The target is a flavodoxin-like domain-containing protein from Eubacteriales.

Target sequence: MKTAVAYYSLGGTTRSYARAEAKARNADLIELTPKTPYNRFTAFVRGCPEAVKQKAVALDGMPLFVGYDRVVLMAPVWAGYPAPVFNSAVELLPPGTEVEVILVSGSGNSEKSRAKVRLQIKKRGCTLTAQRDIRASR

Starting minibinder: MKQRYVVNTDEGDVKIFDSEEDAMRFVLEYSLKKSIKEGEHKEKAKRLLEKVKKYSIDEISNSALGEELAEFLNKIGKKFTASVQ

Predicted structure:
Amino acid sequence: MKTAVAYYSLGGTTRSYARAEAKARNADLIELTPKTPYNRFTAFVRGCPEAVKQKAVALDGMPLFVGYDRVVLMAPVWAGYPAPVFNSAVELLPPGTEVEVILVSGSGNSEKSRAKVRLQIKKRGCTLTAQRDIRASR
Amino acid sequence: MKQRYVVNTDEGDVKIFDSEEDAMRFVLEYSLKKSIKEGEHKEKAKRLLEKVKKYSIDEISNSALGEELAEFLNKIGKKFTASVQ
């Protein structure tokens, strides 16, 4: 089974967990980068509203998920939802792909968005096989 | 000066900041004070405002408080628009 770990990270914490996950799974590691970057301010004032609306944002480069049986999507949690880059990644998934979702936050809690994320993956024609949170310690 | 932070309030004011910290502090305090004034989740807004005034933006960032603030401000709706130049 060919697996990719695809992630977005603002400050590097999600990147660290994504690297560990890819190593543990012997998976390809794919960084997703928004064309218009976020900093702490724009993540808060622009990114959080975008995340709650589950809006996708333009990505830098041309990442592709074709050829993977499974994609593990990793992102930080903004305002209870995955960061907007996560939504862009979902739109790149070929229908029929198995998907795991791992969200990283200080609280370790994305319960507010869990049902909506499950529905989003289903609407993409993908199978959500795991959905969990990592509580990032300081 | 590398970046300018522009905030347009829902009362028609334009505020310009030279630092991320000042801009972030303004949008947090403005939104919470407006929530208090309008009676929208007043008690929670008062508690959050007290904490925002107590801690630096660095201390708030990547913390449970920062997550709570992001969720609260999205719940009450935006009282401003903002951009970085």

All structures here are modelled, so every effect on binding is a prediction rather than a measurement.

## Variant 1: Y5V

Q: The starting design is the first template, the best design so far. Its Y5, on strand 1, rests against target F41. What does the swap Y5V do?

A: The variant is predicted to bind much more weakly, and it cannot be placed reliably on the target. Valine is probably too short to replace the contact between the two rings.

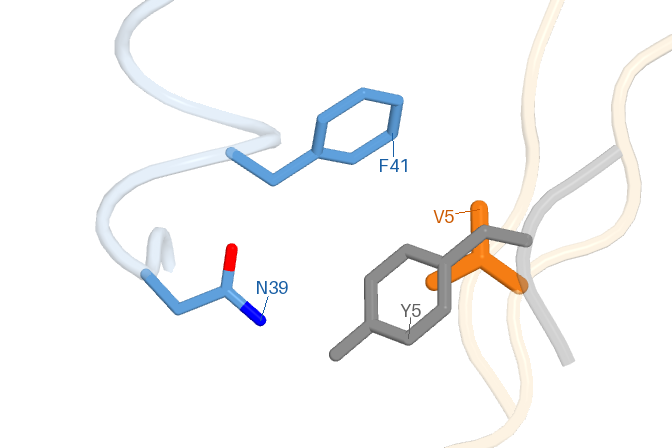
Binder swap Y5V near target N39 and F41, with the old side chain gray, the new one orange and target residues blue. Dashes in these pictures mark polar contacts in a single prediction; a bond that most other predictions lack is treated as absent in the text.

## Variant 2: K78F and K79P

Q: In a binder loop, K78 hydrogen-bonds to the backbone of target V45, while K79 has no lasting target contact. How do K78F and K79P fare together?

A: The pair is predicted to be advantageous, and this variant becomes the template. F78 lies against target F44 and P49, while P79 stays unengaged. Covering these nonpolar residues plausibly helps, but proline may also stiffen the loop, so neither swap can take sole credit.

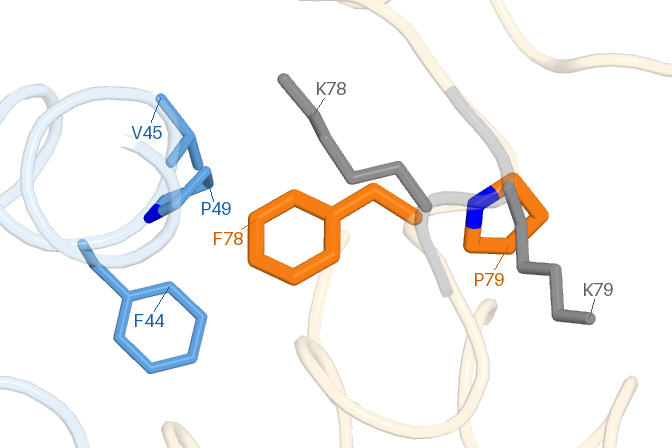
Binder swaps K78F and K79P with target F44, V45 and P49.

## Variant 3: Y5W

Q: Binder Y5 meets target F41 with a single ring. What happens when Y5W supplies a double ring?

A: The swap is predicted to be very harmful. W5 keeps no consistent contact with the target. Since valine also fares poorly, the position seems to need tyrosine's particular size and shape.

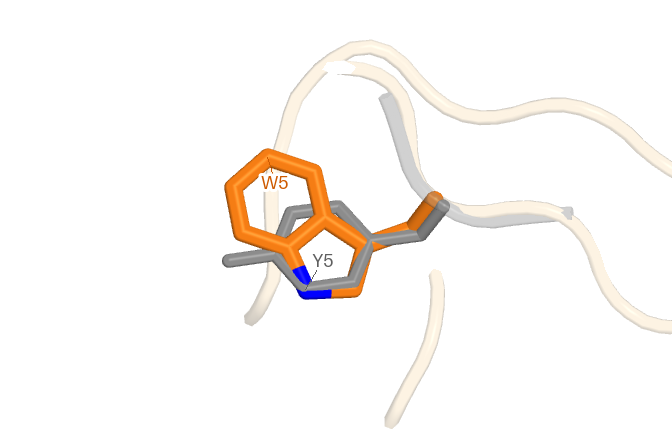
Binder swap Y5W, with the old binder laid onto the new pose.

## Variant 4: E21D

Q: E21, on binder helix 1, has no regular partner on the target. Does shortening it with E21D matter?

A: Yes, the variant is predicted to bind more tightly and becomes the template. D21 forms a salt bridge with target R40. The charge is unchanged, so the shorter side chain probably holds it in a better position.

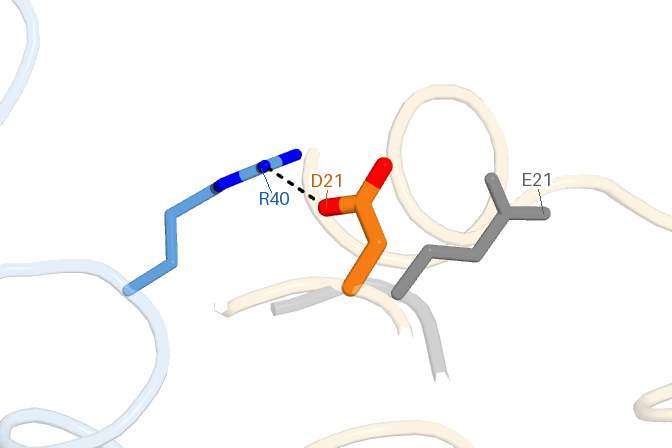
Binder swap E21D beside target R40.

## Variant 5: I57K

Q: Binder loop residue I57 only grazes target R40. What follows from I57K?

A: Binding is predicted to be far weaker. K57 puts a positive charge near R40, and among other shifts, binder D21 loses its salt bridge to that arginine. Repulsion between like charges is the likely cause.

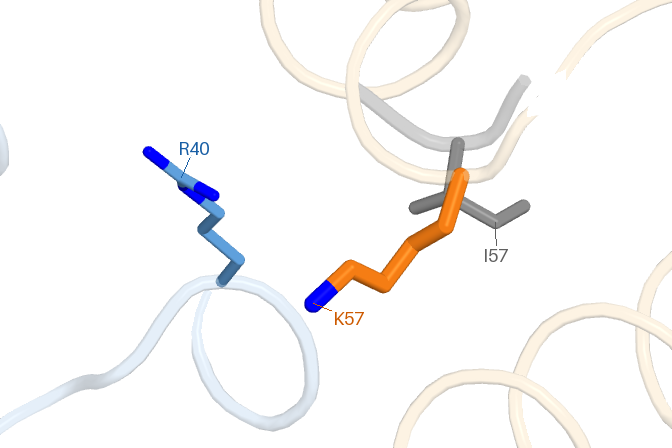
Binder swap I57K beside target R40.

## Variant 6: A23L and L73M

Q: A23 on binder helix 1 touches target F41, and L73 on helix 3 touches target F44. What is the effect of combining A23L and L73M?

A: Together they are predicted to be severely damaging, and no dependable bound arrangement emerges. Leucine might crowd F41, or flexible methionine might support F44 less well, but the two effects cannot be separated.

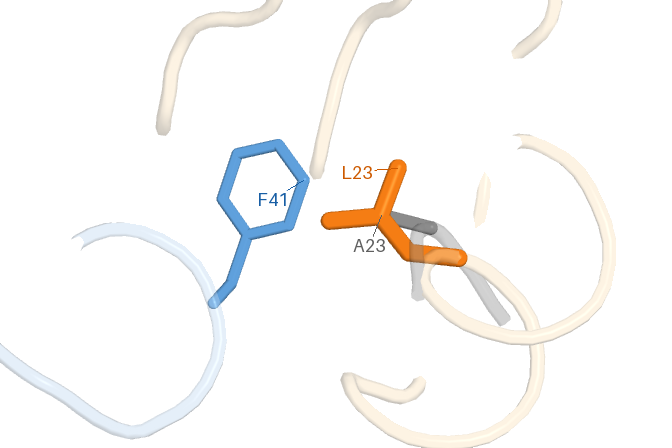
Binder swap A23L with target F41.

## Variant 7: E20D and F80H

Q: E20 on binder helix 1 lies against target N39 and R40, forming a salt bridge with the latter. F80 on strand 3 covers target V45. How do E20D and F80H affect binding?

A: This variant is predicted to bind much more weakly. D20 keeps the salt bridge but loses the close packing, and H80 only brushes V45, although binder V7, V27 and A82 gain contacts. The shorter acid, the more polar ring or both could be responsible.

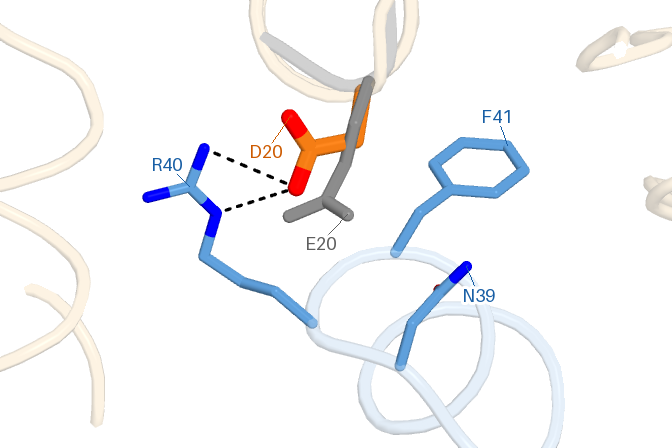
Binder swap E20D with target N39, R40 and F41.

## Variant 8: L73F

Q: Binder L73 sits against target F44. What does an aromatic ring do here, in L73F?

A: It is predicted to be harmful. F73 still meets F44, but binder F78 loses contact with target V45, and binder V84 with target T42. The extra bulk may push neighbouring parts of the interface out of position.

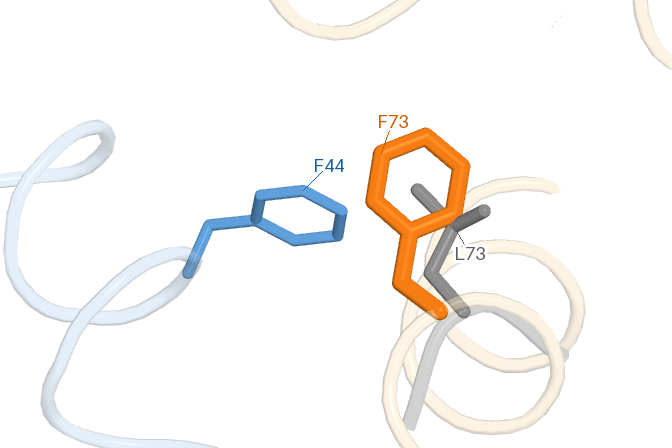
Binder swap L73F with target F44.

## Variant 9: D13S

Q: D13, on binder strand 2, makes no sustained contact with the target. What happens when D13S removes its charge?

A: The swap is predicted to be harmless, with no real gain, so the template stays. S13 does not engage the target either, which probably explains the indifference.

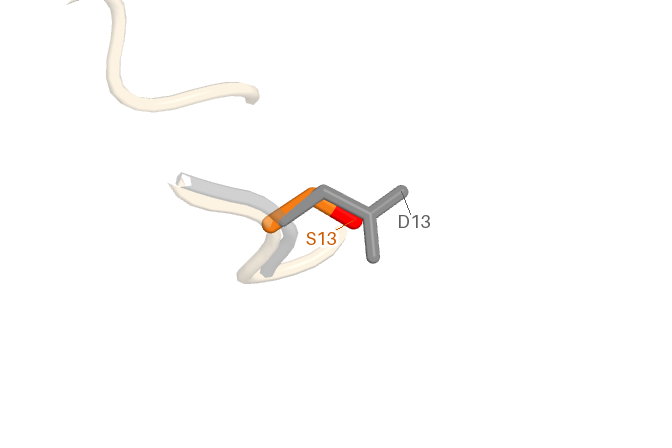
Binder swap D13S, with no target residue near enough to draw.

## Variant 10: V27K

Q: V27, on binder helix 1, leans on target F41. How does V27K fare?

A: It is predicted to be highly damaging, leaving the binder's placement uncertain. A long, charged lysine is presumably costly to bury beside a phenylalanine ring.

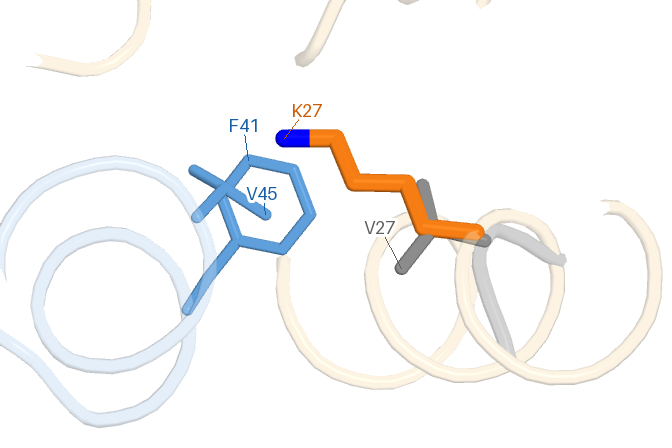
Binder swap V27K near target F41 and V45, with the variant laid onto the earlier design's pose.

## Variant 11: E67S

Q: E67, on binder helix 3, lies along target loop residues G106 and S107, hydrogen-bonding to both backbones and to the S107 side chain. What does E67S change?

A: The variant is predicted to bind far more weakly. S67 has no stable target contact. Serine can form hydrogen bonds, but it apparently lacks the reach and charge that suit this loop.

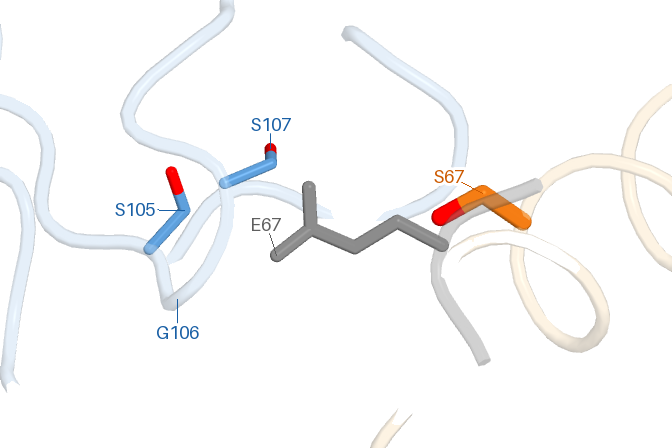
Binder swap E67S with target S105, G106 and S107.

## Variant 12: I76L

Q: I76, also on binder helix 3, has no persistent target contact. Does I76L make a difference?

A: It is predicted to be helpful and joins the template. L76 remains off the interface, while binder M24, V27 and A82 gain contacts with target R40, F44 and V45, respectively, and binder Y5 and N74 lose some. These mixed changes offer no clear explanation, though leucine generally suits helices better than isoleucine.

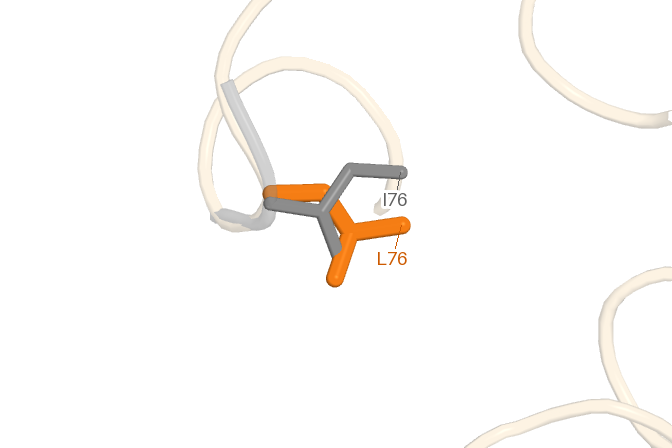
Binder swap I76L, with no target residue near enough to draw.

## Variant 13: E67F

Q: In this template, binder E67 touches target S105, G106 and S107 and keeps its hydrogen bonds. What is the result of E67F?

A: Much weaker binding is predicted. F67 rests on target S107 and G108 but makes none of those bonds, and binder L73 loses contact with target F44. Taken with E67S, this suggests that the loop needs hydrogen-bond acceptors at the proper distance, which bulk cannot replace.

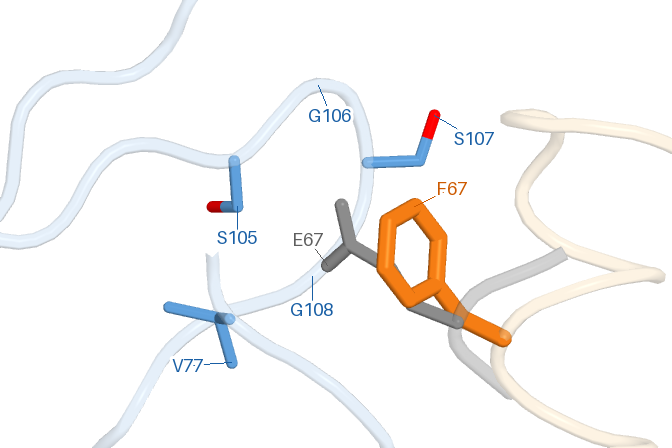
Binder swap E67F with target S105, G106, S107 and G108.

## Variant 14: N74V

Q: N74, on binder helix 3, makes only glancing contact with target C48, P49, V52 and A79. How does N74V compare?

A: The variant is predicted to bind more tightly and takes over as the template. V74 nestles against C48, P49 and V52. This largely nonpolar patch probably suits a compact hydrocarbon side chain better than a polar amide.

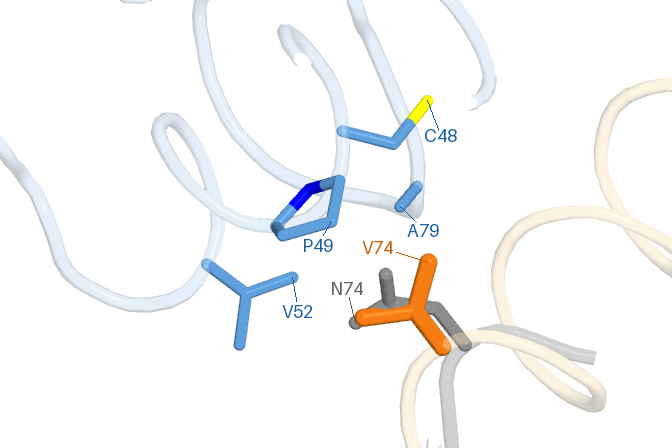
Binder swap N74V with target C48, P49, V52 and A79.

## Variant 15: V74R

Q: Binder V74 now sits on target C48, P49 and V52. What does V74R do there?

A: The swap is predicted to be very damaging. R74 touches target V52 and A79 and hydrogen-bonds to the A79 backbone, but it gives up C48 and P49 and approaches positively charged target K112. Lost packing and repulsion likely outweigh the new bond.

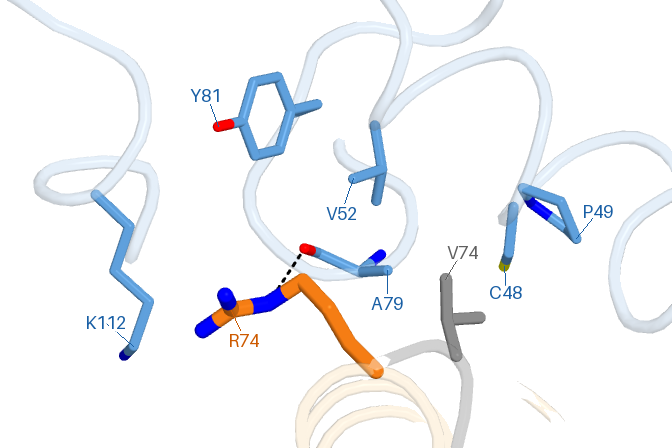
Binder swap V74R with target C48, P49, V52, A79 and K112.

## Variant 16: S61Y

Q: Binder loop residue S61 lightly touches target R40 in the template. What comes of enlarging it with S61Y?

A: The swap is predicted to be tolerated, with binding about the same, and is not carried forward. Y61 lies against target L10 and R40, and binder Y5 regains a hydrogen bond to target N39. Why these additions bring no benefit is unclear.

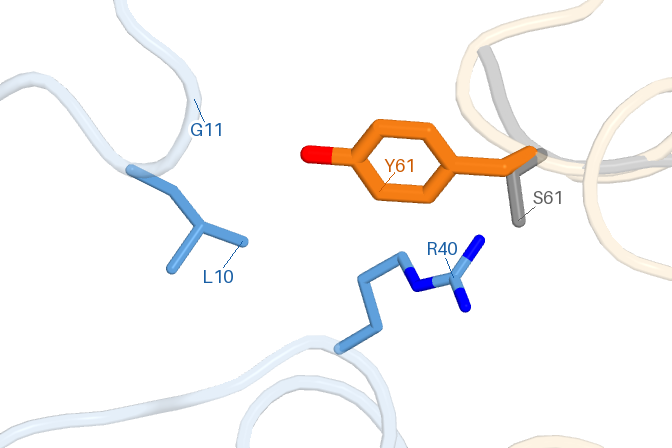
Binder swap S61Y with target L10, G11 and R40.

## Variant 17: A64E

Q: A64, on binder helix 3, has no consistent target partner. How does A64E affect binding?

A: Binding is predicted to be essentially unchanged, and the template keeps alanine. E64 reaches target S107 and forms a salt bridge with target R135. That attraction may only repay the cost of pulling both charges partly out of water.

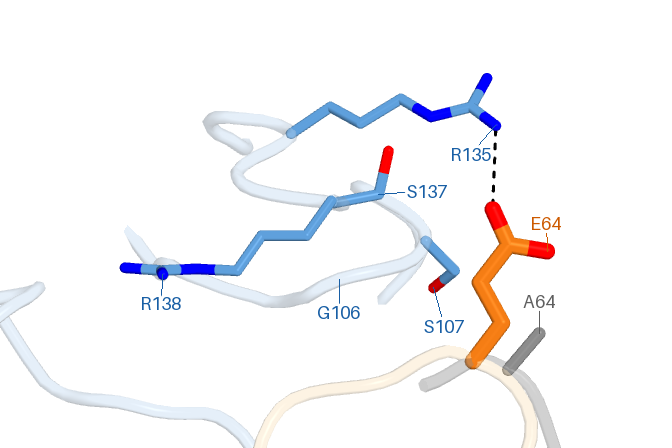
Binder swap A64E with target G106, S107, R135, S137 and R138.

## Variant 18: S63E and A70F

Q: Binder loop residue S63 has no lasting target contact, while A70 on helix 3 fits against target F44 and A79. What do S63E and A70F do together?

A: The pair is predicted to be harmful. E63 finds no partner, and F70 keeps F44 but loses A79. The ring may be too large for alanine's space, although an effect of the added charge cannot be excluded.

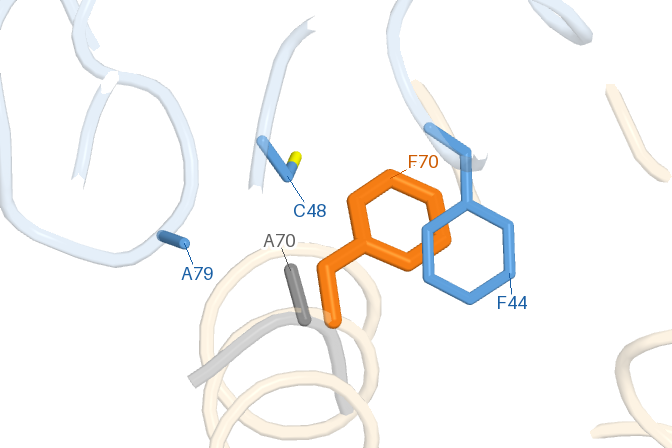
Binder swap A70F with target F44, C48 and A79.

## What the predictions favor

The best design is variant 14, which carries E21D, N74V, I76L, K78F and K79P. It is predicted to bind far more tightly than the starting design, and its interface is modelled with confidence.

Final minibinder: MKQRYVVNTDEGDVKIFDSEDDAMRFVLEYSLKKSIKEGEHKEKAKRLLEKVKKYSIDEISNSALGEELAEFLVKLGFPFTASVQ

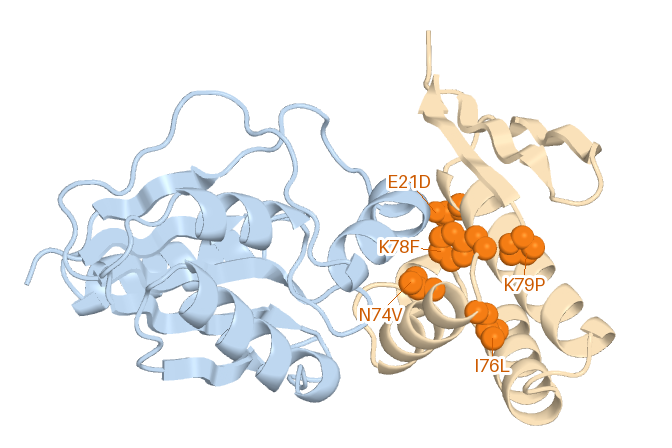
The whole final complex, with the target pale blue, the binder pale orange and side chains that differ from the start as orange spheres.

The predictions favor a closely fitted nonpolar surface around target F41, F44 and V45. Binder Y5, A23, M24, V27, A82 and V84 surround F41, while M24, V27, L28, A70, L73 and F78 meet F44, and F78, F80 and A82 cover V45. Shape appears to matter as much as hydrophobicity: tyrosine is preferred to valine or tryptophan at binder position 5, and leucine to phenylalanine at 73. At 74, a compact nonpolar residue suits target C48, P49 and V52. Off the interface, leucine is preferred to isoleucine at 76.

At the polar sites, the predictions favor acidic side chains. Binder E20, D21 and D58 pair with target R40, and binder E71 with target K112. Binder position 67 does best with glutamate, which can reach and hydrogen-bond to target G106 and S107.

The predictions argue against positive charge at binder positions 27, 57 and 74, where it would face a nonpolar surface or another positive charge. They also suggest caution in enlarging binder A23 or A70, although that evidence comes only from paired swaps. Extra contacts from binder positions 61 and 64 are predicted to be tolerated but to add little.